A site that mixes exposed leucines and prolines with histidines, charged side chains and open loop backbone poses a double problem: a binder has to cover the greasy groups without leaving the polar ones unpaired. Here that surface belonged to a HIT family hydrolase from Bacillales, and the binder was a helical minibinder of 73 residues.

Target sequence: MEQQCLGCSLAQSKLPVHKIYENDYISCFLDHDPYNEGHVLILPKAHIVEFDTMDEDTTKAVMDATKLISRAVKLAYQPDGITVCQNGGTFNELTHYHMHVVPRYEGDDFADFYNDVPLENDELKQKLPETAKVLSKVVEDITYNIR

Starting binder: GSSASLAGFTVEEVKEIIREEFRELEGSGMSKEEVLNEVLTPEVIEFLQGLPPSEASSVYWWIIYEARRLVRR

Predicted starting complex, target first:
């Protein structure tokens, strides 16, 4: 019986996600329980759990994607700032490495990001397909101009 | 073991099947990863693959949350 890591299944398109961008190394898709519109997860396609075990090529791909997604989020939503973070160990809910890119605004209570309970912002969850279309388009525009 | 397709099941029916699996794993001493591997069978993954992203995500995040609750007891 072959069982796969849930994070691997998400990153490798074996499970449906609201995808923004991918390449041979990584997949970027919207957080299902977003903190703000444009909250993106970046996952390596290889099974990597802890950040410090990541090989150099994958590390570069994750960081390049983080820069790309941060730029796309800034263009799309003009947030007051971007939080880039990762949670390891028992705080990694997927047991698969993932980087968060989170748009932030003055007045937000970011402590809510670390709560043990789902955020469950229904408005943001209902917008996920639209948010994905917007961010995918912006990412395509950025990557086309870099080519 | 033997496996049965979940084709034709509703989301709620599949969630109930998964709840039964969680009940059987209660007190097993398994890690979160081991619990997730037991629950996320090929049949469950195939079922989720047929759902729209929002529905699939709702189910597999629910599974993650329940697995955490089970091991923290």
């Amino acid at each position: 019986m072959e069982q796969q890591c849930l994070g691997c299944s998400l990153a490798q398109s074996k499970l449906p996600v609201h995808k923004i961008y991918e390449n041979d190394y990584i997949s970027c898709f919207l957080d299902h329980d977003p903190y703000n519109e444009g909250h993106v997860l970046i996952l390596p396609k290889a099974h990597i759990v802890e950040f410090d075990t990541m090989d150099e090529d994958t590390t570069k791909a994750v960081m390049d994607a983080t820069k790309l997604i941060s730029r796309a989020v800034k263009l799309a939503y003009q947030p007051d700032g971007i939080t880039v973070c990762q949670n390891g160990g028992t705080f990694n809910e997927l047991t698969h490495y993932h980087m968060h890119v989170v748009p932030r605004y003055e007045g937000d209570d970011f402590a809510d990001f670390y709560n043990d309970v789902p955020l469950e912002n229904d408005e943001l969850k209902q917008k996920l397909p639209e948010t994905a279309k917007v961010l995918s388009k912006v990412v395509e525009d950025i990557t086309y101009n870099i080519r | 073991g033997s496996s049965a397709s979940l084709a034709g099941f509703t989301v709620e029916e599949v969630k109930e099947i998964i709840r039964e699996e969680f009940r059987e794993l209660e007190g097993s001493g398994m890690s979160k990863e081991e619990v997730l591997n037991e629950v996320l069978t090929p049949e469950v993954i195939e079922f989720l693959q047929g759902l729209p992203p929002s529905e699939a995500s709702s189910v597999y995040w629910w599974i993650i949350y329940e697995a955490r609750r089970l091991v923290r007891r």

All structures and binding outcomes were in silico predictions from a model of the interface, not measurements. Each variant was built on the best design so far, called the reference, and compared with it. The first reference was the starting binder, which could not be placed reliably on the target.

L48Q+S58A ranked worse. It made a hydrophobic position in binder helix 3 polar and removed a hydroxyl from helix 4. Neither design had a dependable binding mode, so contacts could not explain the drop.

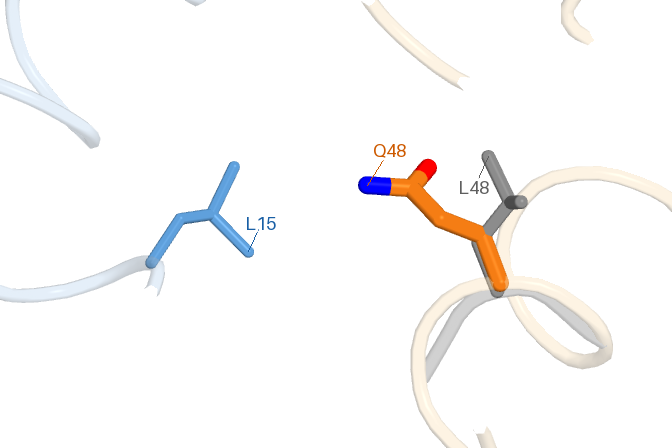
L48Q near target Leu15, with the old binder laid onto the new pose; old side chains are gray, new ones orange and target residues blue. Dashes in these pictures mark polar contacts in a single prediction; the text counts only contacts that most of the models share.

S54A+R72H left the ranking about the same. Helix 4 lost a hydroxyl near one end and an arginine at the other, and the binder's placement stayed uncertain.

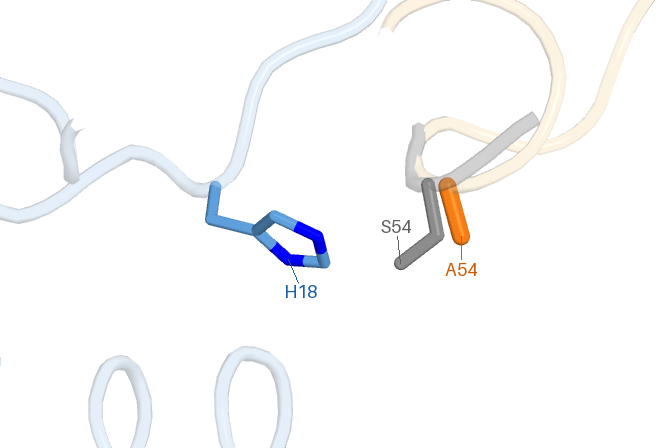
S54A beside target His18.

S54Y+Y60E was predicted to bind more weakly. Helix 4 gained one aromatic ring and lost another to a carboxylate. The lost ring may have been useful hydrophobic surface, but there was no trustworthy pose to check this against.

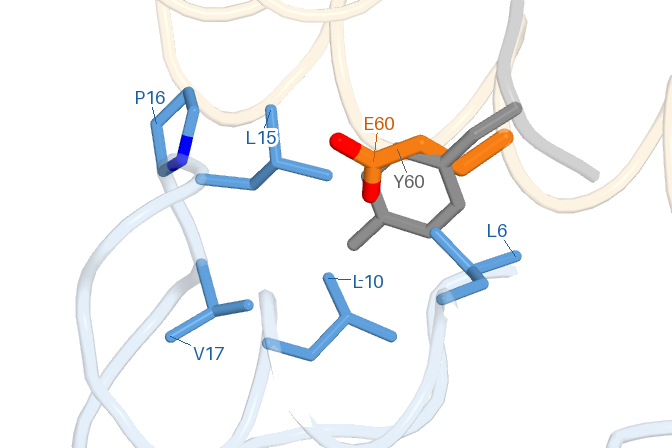
Y60E among target Leu6, Leu10, Leu15, Pro16 and Val17.

For W61F+I64M+Y65R, the predicted effect was roughly neutral. A smaller ring, a more flexible chain and a new positive charge in helix 4 left the binding mode unresolved, and the starting binder remained the reference.

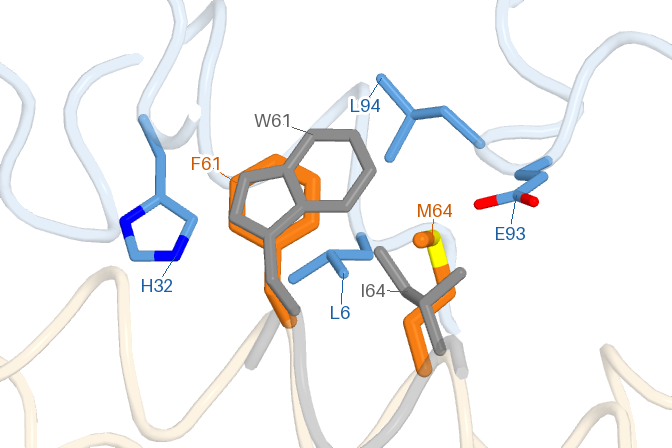
I64M and W61F with target Leu6, His32, Glu93 and Leu94.

With E33D+S58E, the modelled interface improved, and the variant became the reference. The binder now had a well-defined pose. In helix 4, Glu58 lay against target His32, hydrogen-bonded to it and formed a salt bridge with target Lys125. In helix 2, Asp33 touched and hydrogen-bonded to target Thr95. A carboxylate can serve both a histidine and a lysine, which plausibly helped, although the two mutations were not tested apart.

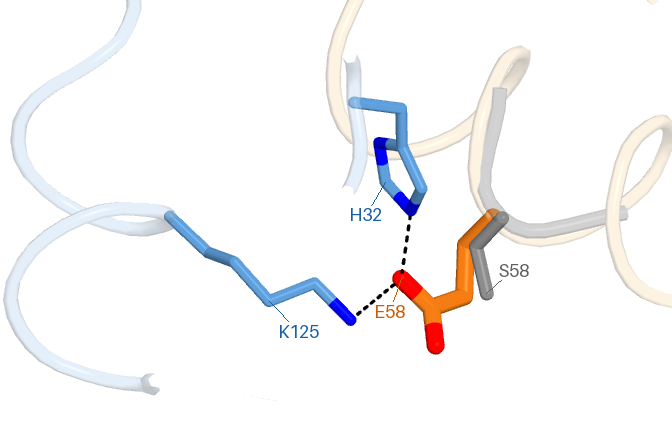
S58E with target His32 and Lys125.

S57A+R68Y ranked about level with the reference and was not kept. Binder Ala57 rested on target His32 as the serine had. Tyr68 stayed against target Glu93 but traded the arginine's salt bridge for a hydrogen bond to the backbone of target Thr90. Binder Tyr65 gained packing on Glu93, while Asp33 lost its packing on target Thr95. These exchanges may have cancelled out.

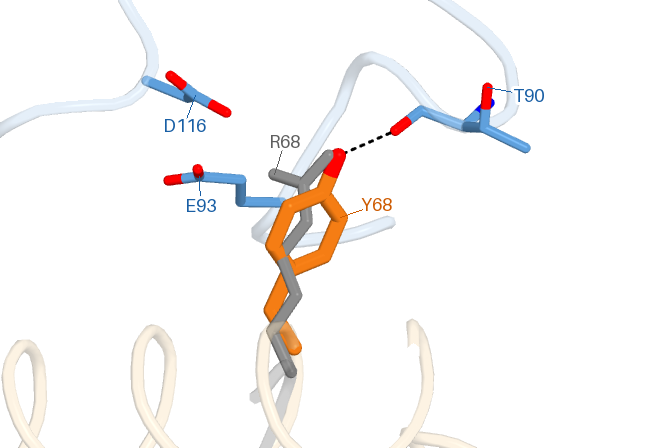
R68Y with target Thr90, Glu93 and Asp116.

Predicted affinity was lower for L48I+E58I, which had no settled pose. Binder Leu48 had touched target Leu15, and a β-branched replacement might fit there differently. Isoleucine at 58 could supply neither the hydrogen bond to target His32 nor the charge that paired with Lys125.

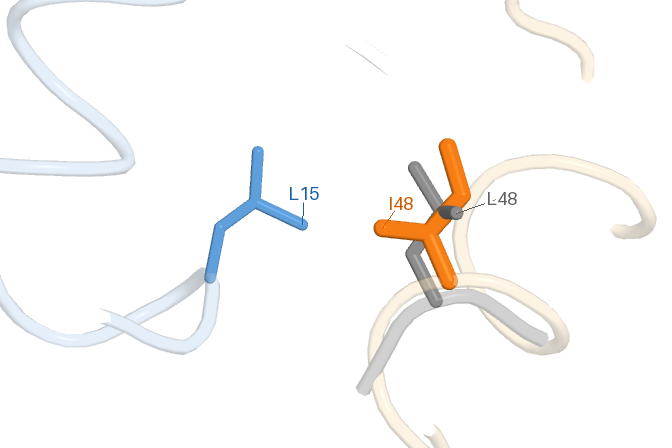
L48I next to target Leu15.

N37V+P53Q ranked worse and could not be positioned with confidence. Asn37, in binder helix 2, had only grazed target Gln4, whereas Pro53 in helix 4 had nestled against target Pro16, Val17 and His18. Exchanging that compact ring for a long polar chain seemed the likelier cause.

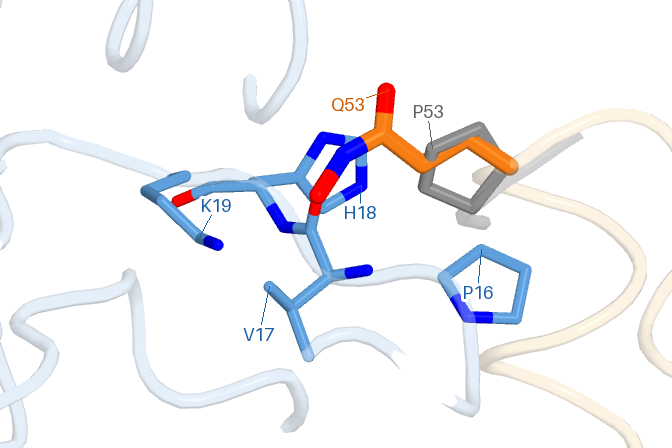
P53Q along target Pro16, Val17, His18 and Lys19.

Q49M+I64Y was predicted to bind more tightly, and both mutations were carried forward. In helix 3, Gln49 had contacted target Lys14 and bonded to its backbone; Met49 instead lay on target Leu15 and Pro16, nonpolar partners suited to its flexible chain. In helix 4, Tyr64 kept the isoleucine's contacts with target Leu6 and Glu93 and added a hydrogen bond to the Glu93 backbone. Elsewhere, binder Ser57 gained a hydrogen bond to target His32, and binder Trp61 met Leu6 as Leu40 left it.

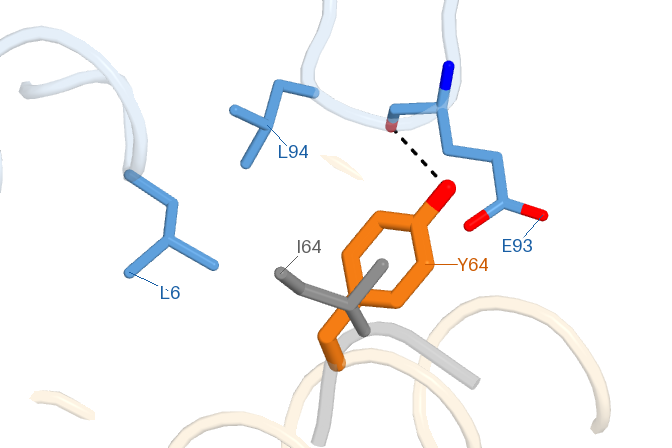
I64Y with target Leu6, Glu93 and Leu94.

The predicted effect of A56G+E58R was strongly negative, and the defined pose was lost. Arginine put a positive charge where the binder's glutamate had paired with target Lys125, probably turning attraction into repulsion. Glycine removed the methyl group that had touched target Pro16 and may also have loosened helix 4.

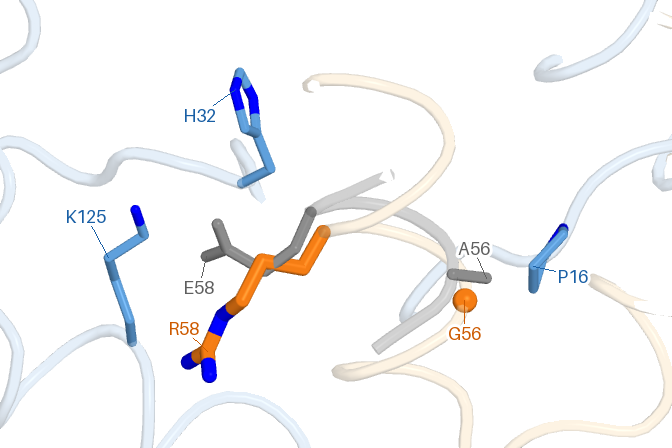
E58R and A56G with target Pro16, His32 and Lys125.

I45E+P53S ranked far worse, with no reliable placement. Ile45 in binder helix 3 had covered target Leu15, and Pro53 had covered the target stretch from Pro16 to His18. A carboxylate and a small hydroxyl were presumably poor substitutes on this largely nonpolar surface.

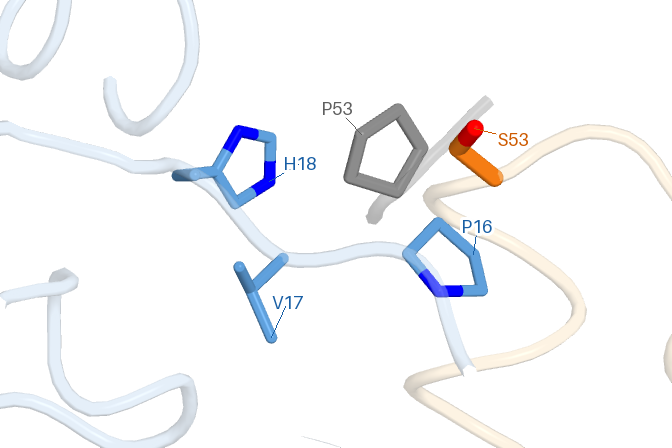
P53S beside target Pro16, Val17 and His18.

With I45T+P53Q+S54N, the modelled interface deteriorated, though the pose remained defined. Binder Thr45 still touched target Leu15. Gln53 hydrogen-bonded to target His18 and the Val17 backbone but packed only against His18. Asn54 kept the serine's bond to His18 and added one to the backbone of target Lys125. Meanwhile, binder Ser57 lost its hold on target His32, and Glu58 lost its hydrogen bond there. The new polar contacts apparently did not repay these losses.

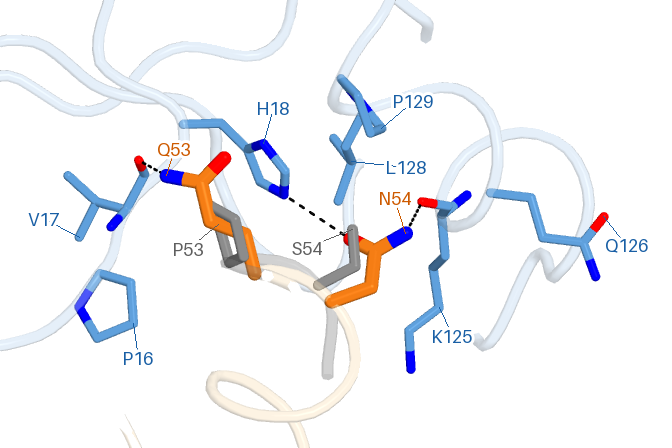
S54N and P53Q with target Pro16, Val17, His18 and Lys125.

Y65E+R72T was predicted to bind much more weakly and had no clear binding mode. The old contacts explained little: binder Tyr65 had no steady partner, and Arg72 only brushed target Asp116. Making helix 4 more negative near target Glu93 and Asp116 was one possible cause.

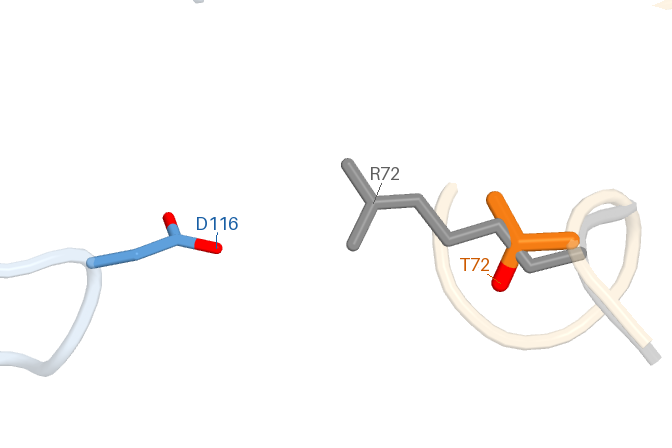
R72T near target Asp116, with the variant laid onto the earlier design's pose.

P53V+E58D+R73Q ranked better and became the reference. Binder Val53 preserved the proline's packing on target Pro16, Val17 and His18. The shorter Asp58 no longer packed against target His32 but kept the hydrogen bond to it and the salt bridge to Lys125. Position 73, at the binder's tail, had no lasting contact before or after. Binder Tyr60 gained contact with target Pro16, suggesting that helix 4 sat more snugly.

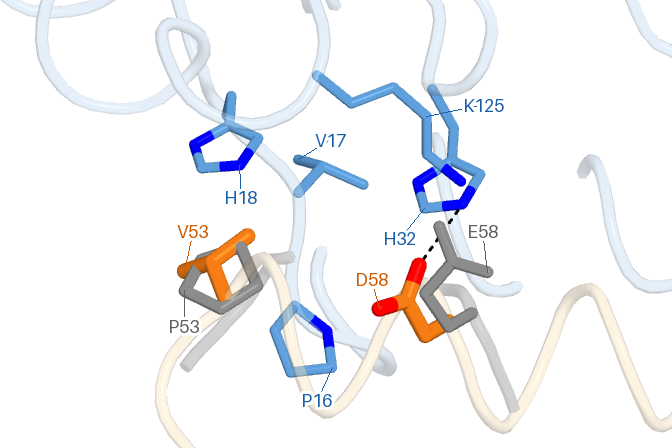
P53V and E58D with target Pro16, Val17, His18, His32 and Lys125.

For V53L+D58S+R72Y, predicted affinity was far lower, and the placement became uncertain. Ser58 lacked the charge that had paired with target Lys125, and Tyr72 could not replace the salt bridges that Arg72 by then made with target Glu93 and Asp116. Leucine may also have been too bulky for the valine's place. Any of these could have contributed.

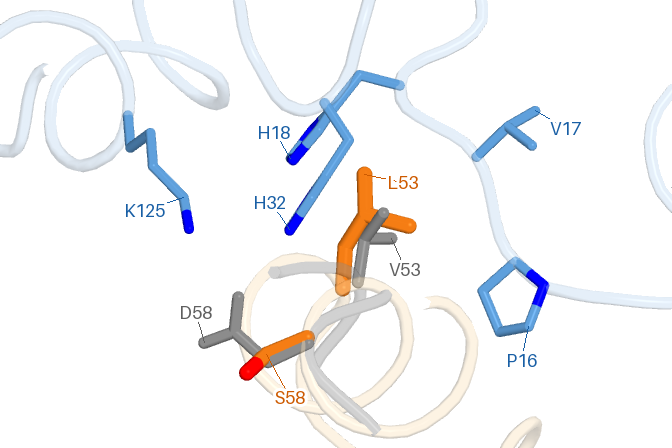
V53L and D58S near target Pro16, Val17, His18, His32 and Lys125, with the variant laid onto the earlier design's pose.

K32E+S54N had a positive predicted effect and was kept. In binder helix 2, Lys32 had bonded to the backbone of target Glu93, while Glu32 found no steady partner. Asn54 again retained the bond to target His18 and reached the Lys125 backbone, this time with valine beside it. Binder Asp33 gained contact with target Cys5, as did Leu36 and Tyr60 with target Leu6. Binder Leu48 left target Leu15, and Arg68 and Arg72 lost their salt bridges to Glu93. The added bond and packing may have outweighed those losses.

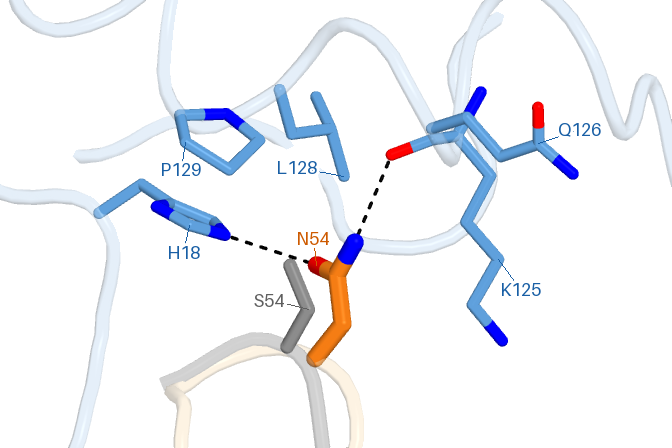
S54N with target His18, Lys125, Gln126, Leu128 and Pro129.

This last variant was the best overall. It carried K32E+E33D+Q49M+P53V+S54N+S58D+I64Y+R73Q, ranked far better than the start and had a confidently modelled interface.

Final binder: GSSASLAGFTVEEVKEIIREEFRELEGSGMSEDEVLNEVLTPEVIEFLMGLPVNEASDVYWWIYYEARRLVRQ

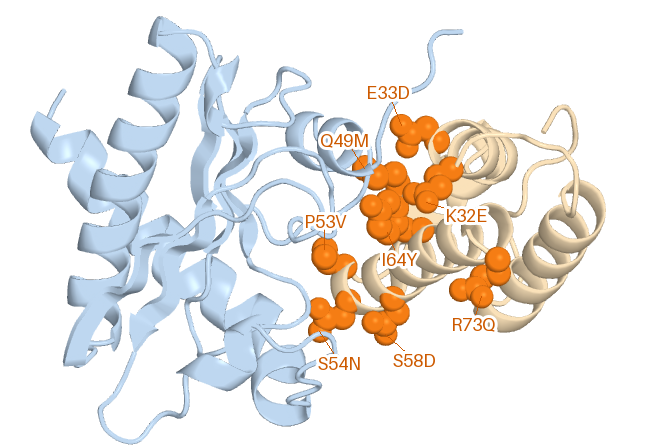
The whole final complex, with the target pale blue, the binder pale orange and side chains that differ from the start as orange spheres.

Since mutations always came in groups, the preferences at single positions remained inferences. The predictions most consistently favored Asp or Glu at binder position 58, facing target Lys125, and a compact nonpolar Val or Pro at 53, against target Pro16 to His18. Binder Ile45, Met49 and Ala56 covered the target's Leu15 and Pro16 patch, while Asn54 linked His18 to the Lys125 backbone. The binder's aromatic Tyr60, Trp61 and Tyr64 gathered around target Leu6, each also making a hydrogen bond, and Tyr65 and Arg68 bonded to target Glu93. Helix 2 added contacts along target Gln3 to Leu6.

The predictions disfavored variants with a neutral or positive residue at 58, a polar or larger one at 53, glycine at 56, or glutamate at 45, 60 or 65. Overall, they favored close nonpolar packing beside a well-placed carboxylate, with extra hydrogen bonds added where that packing survived.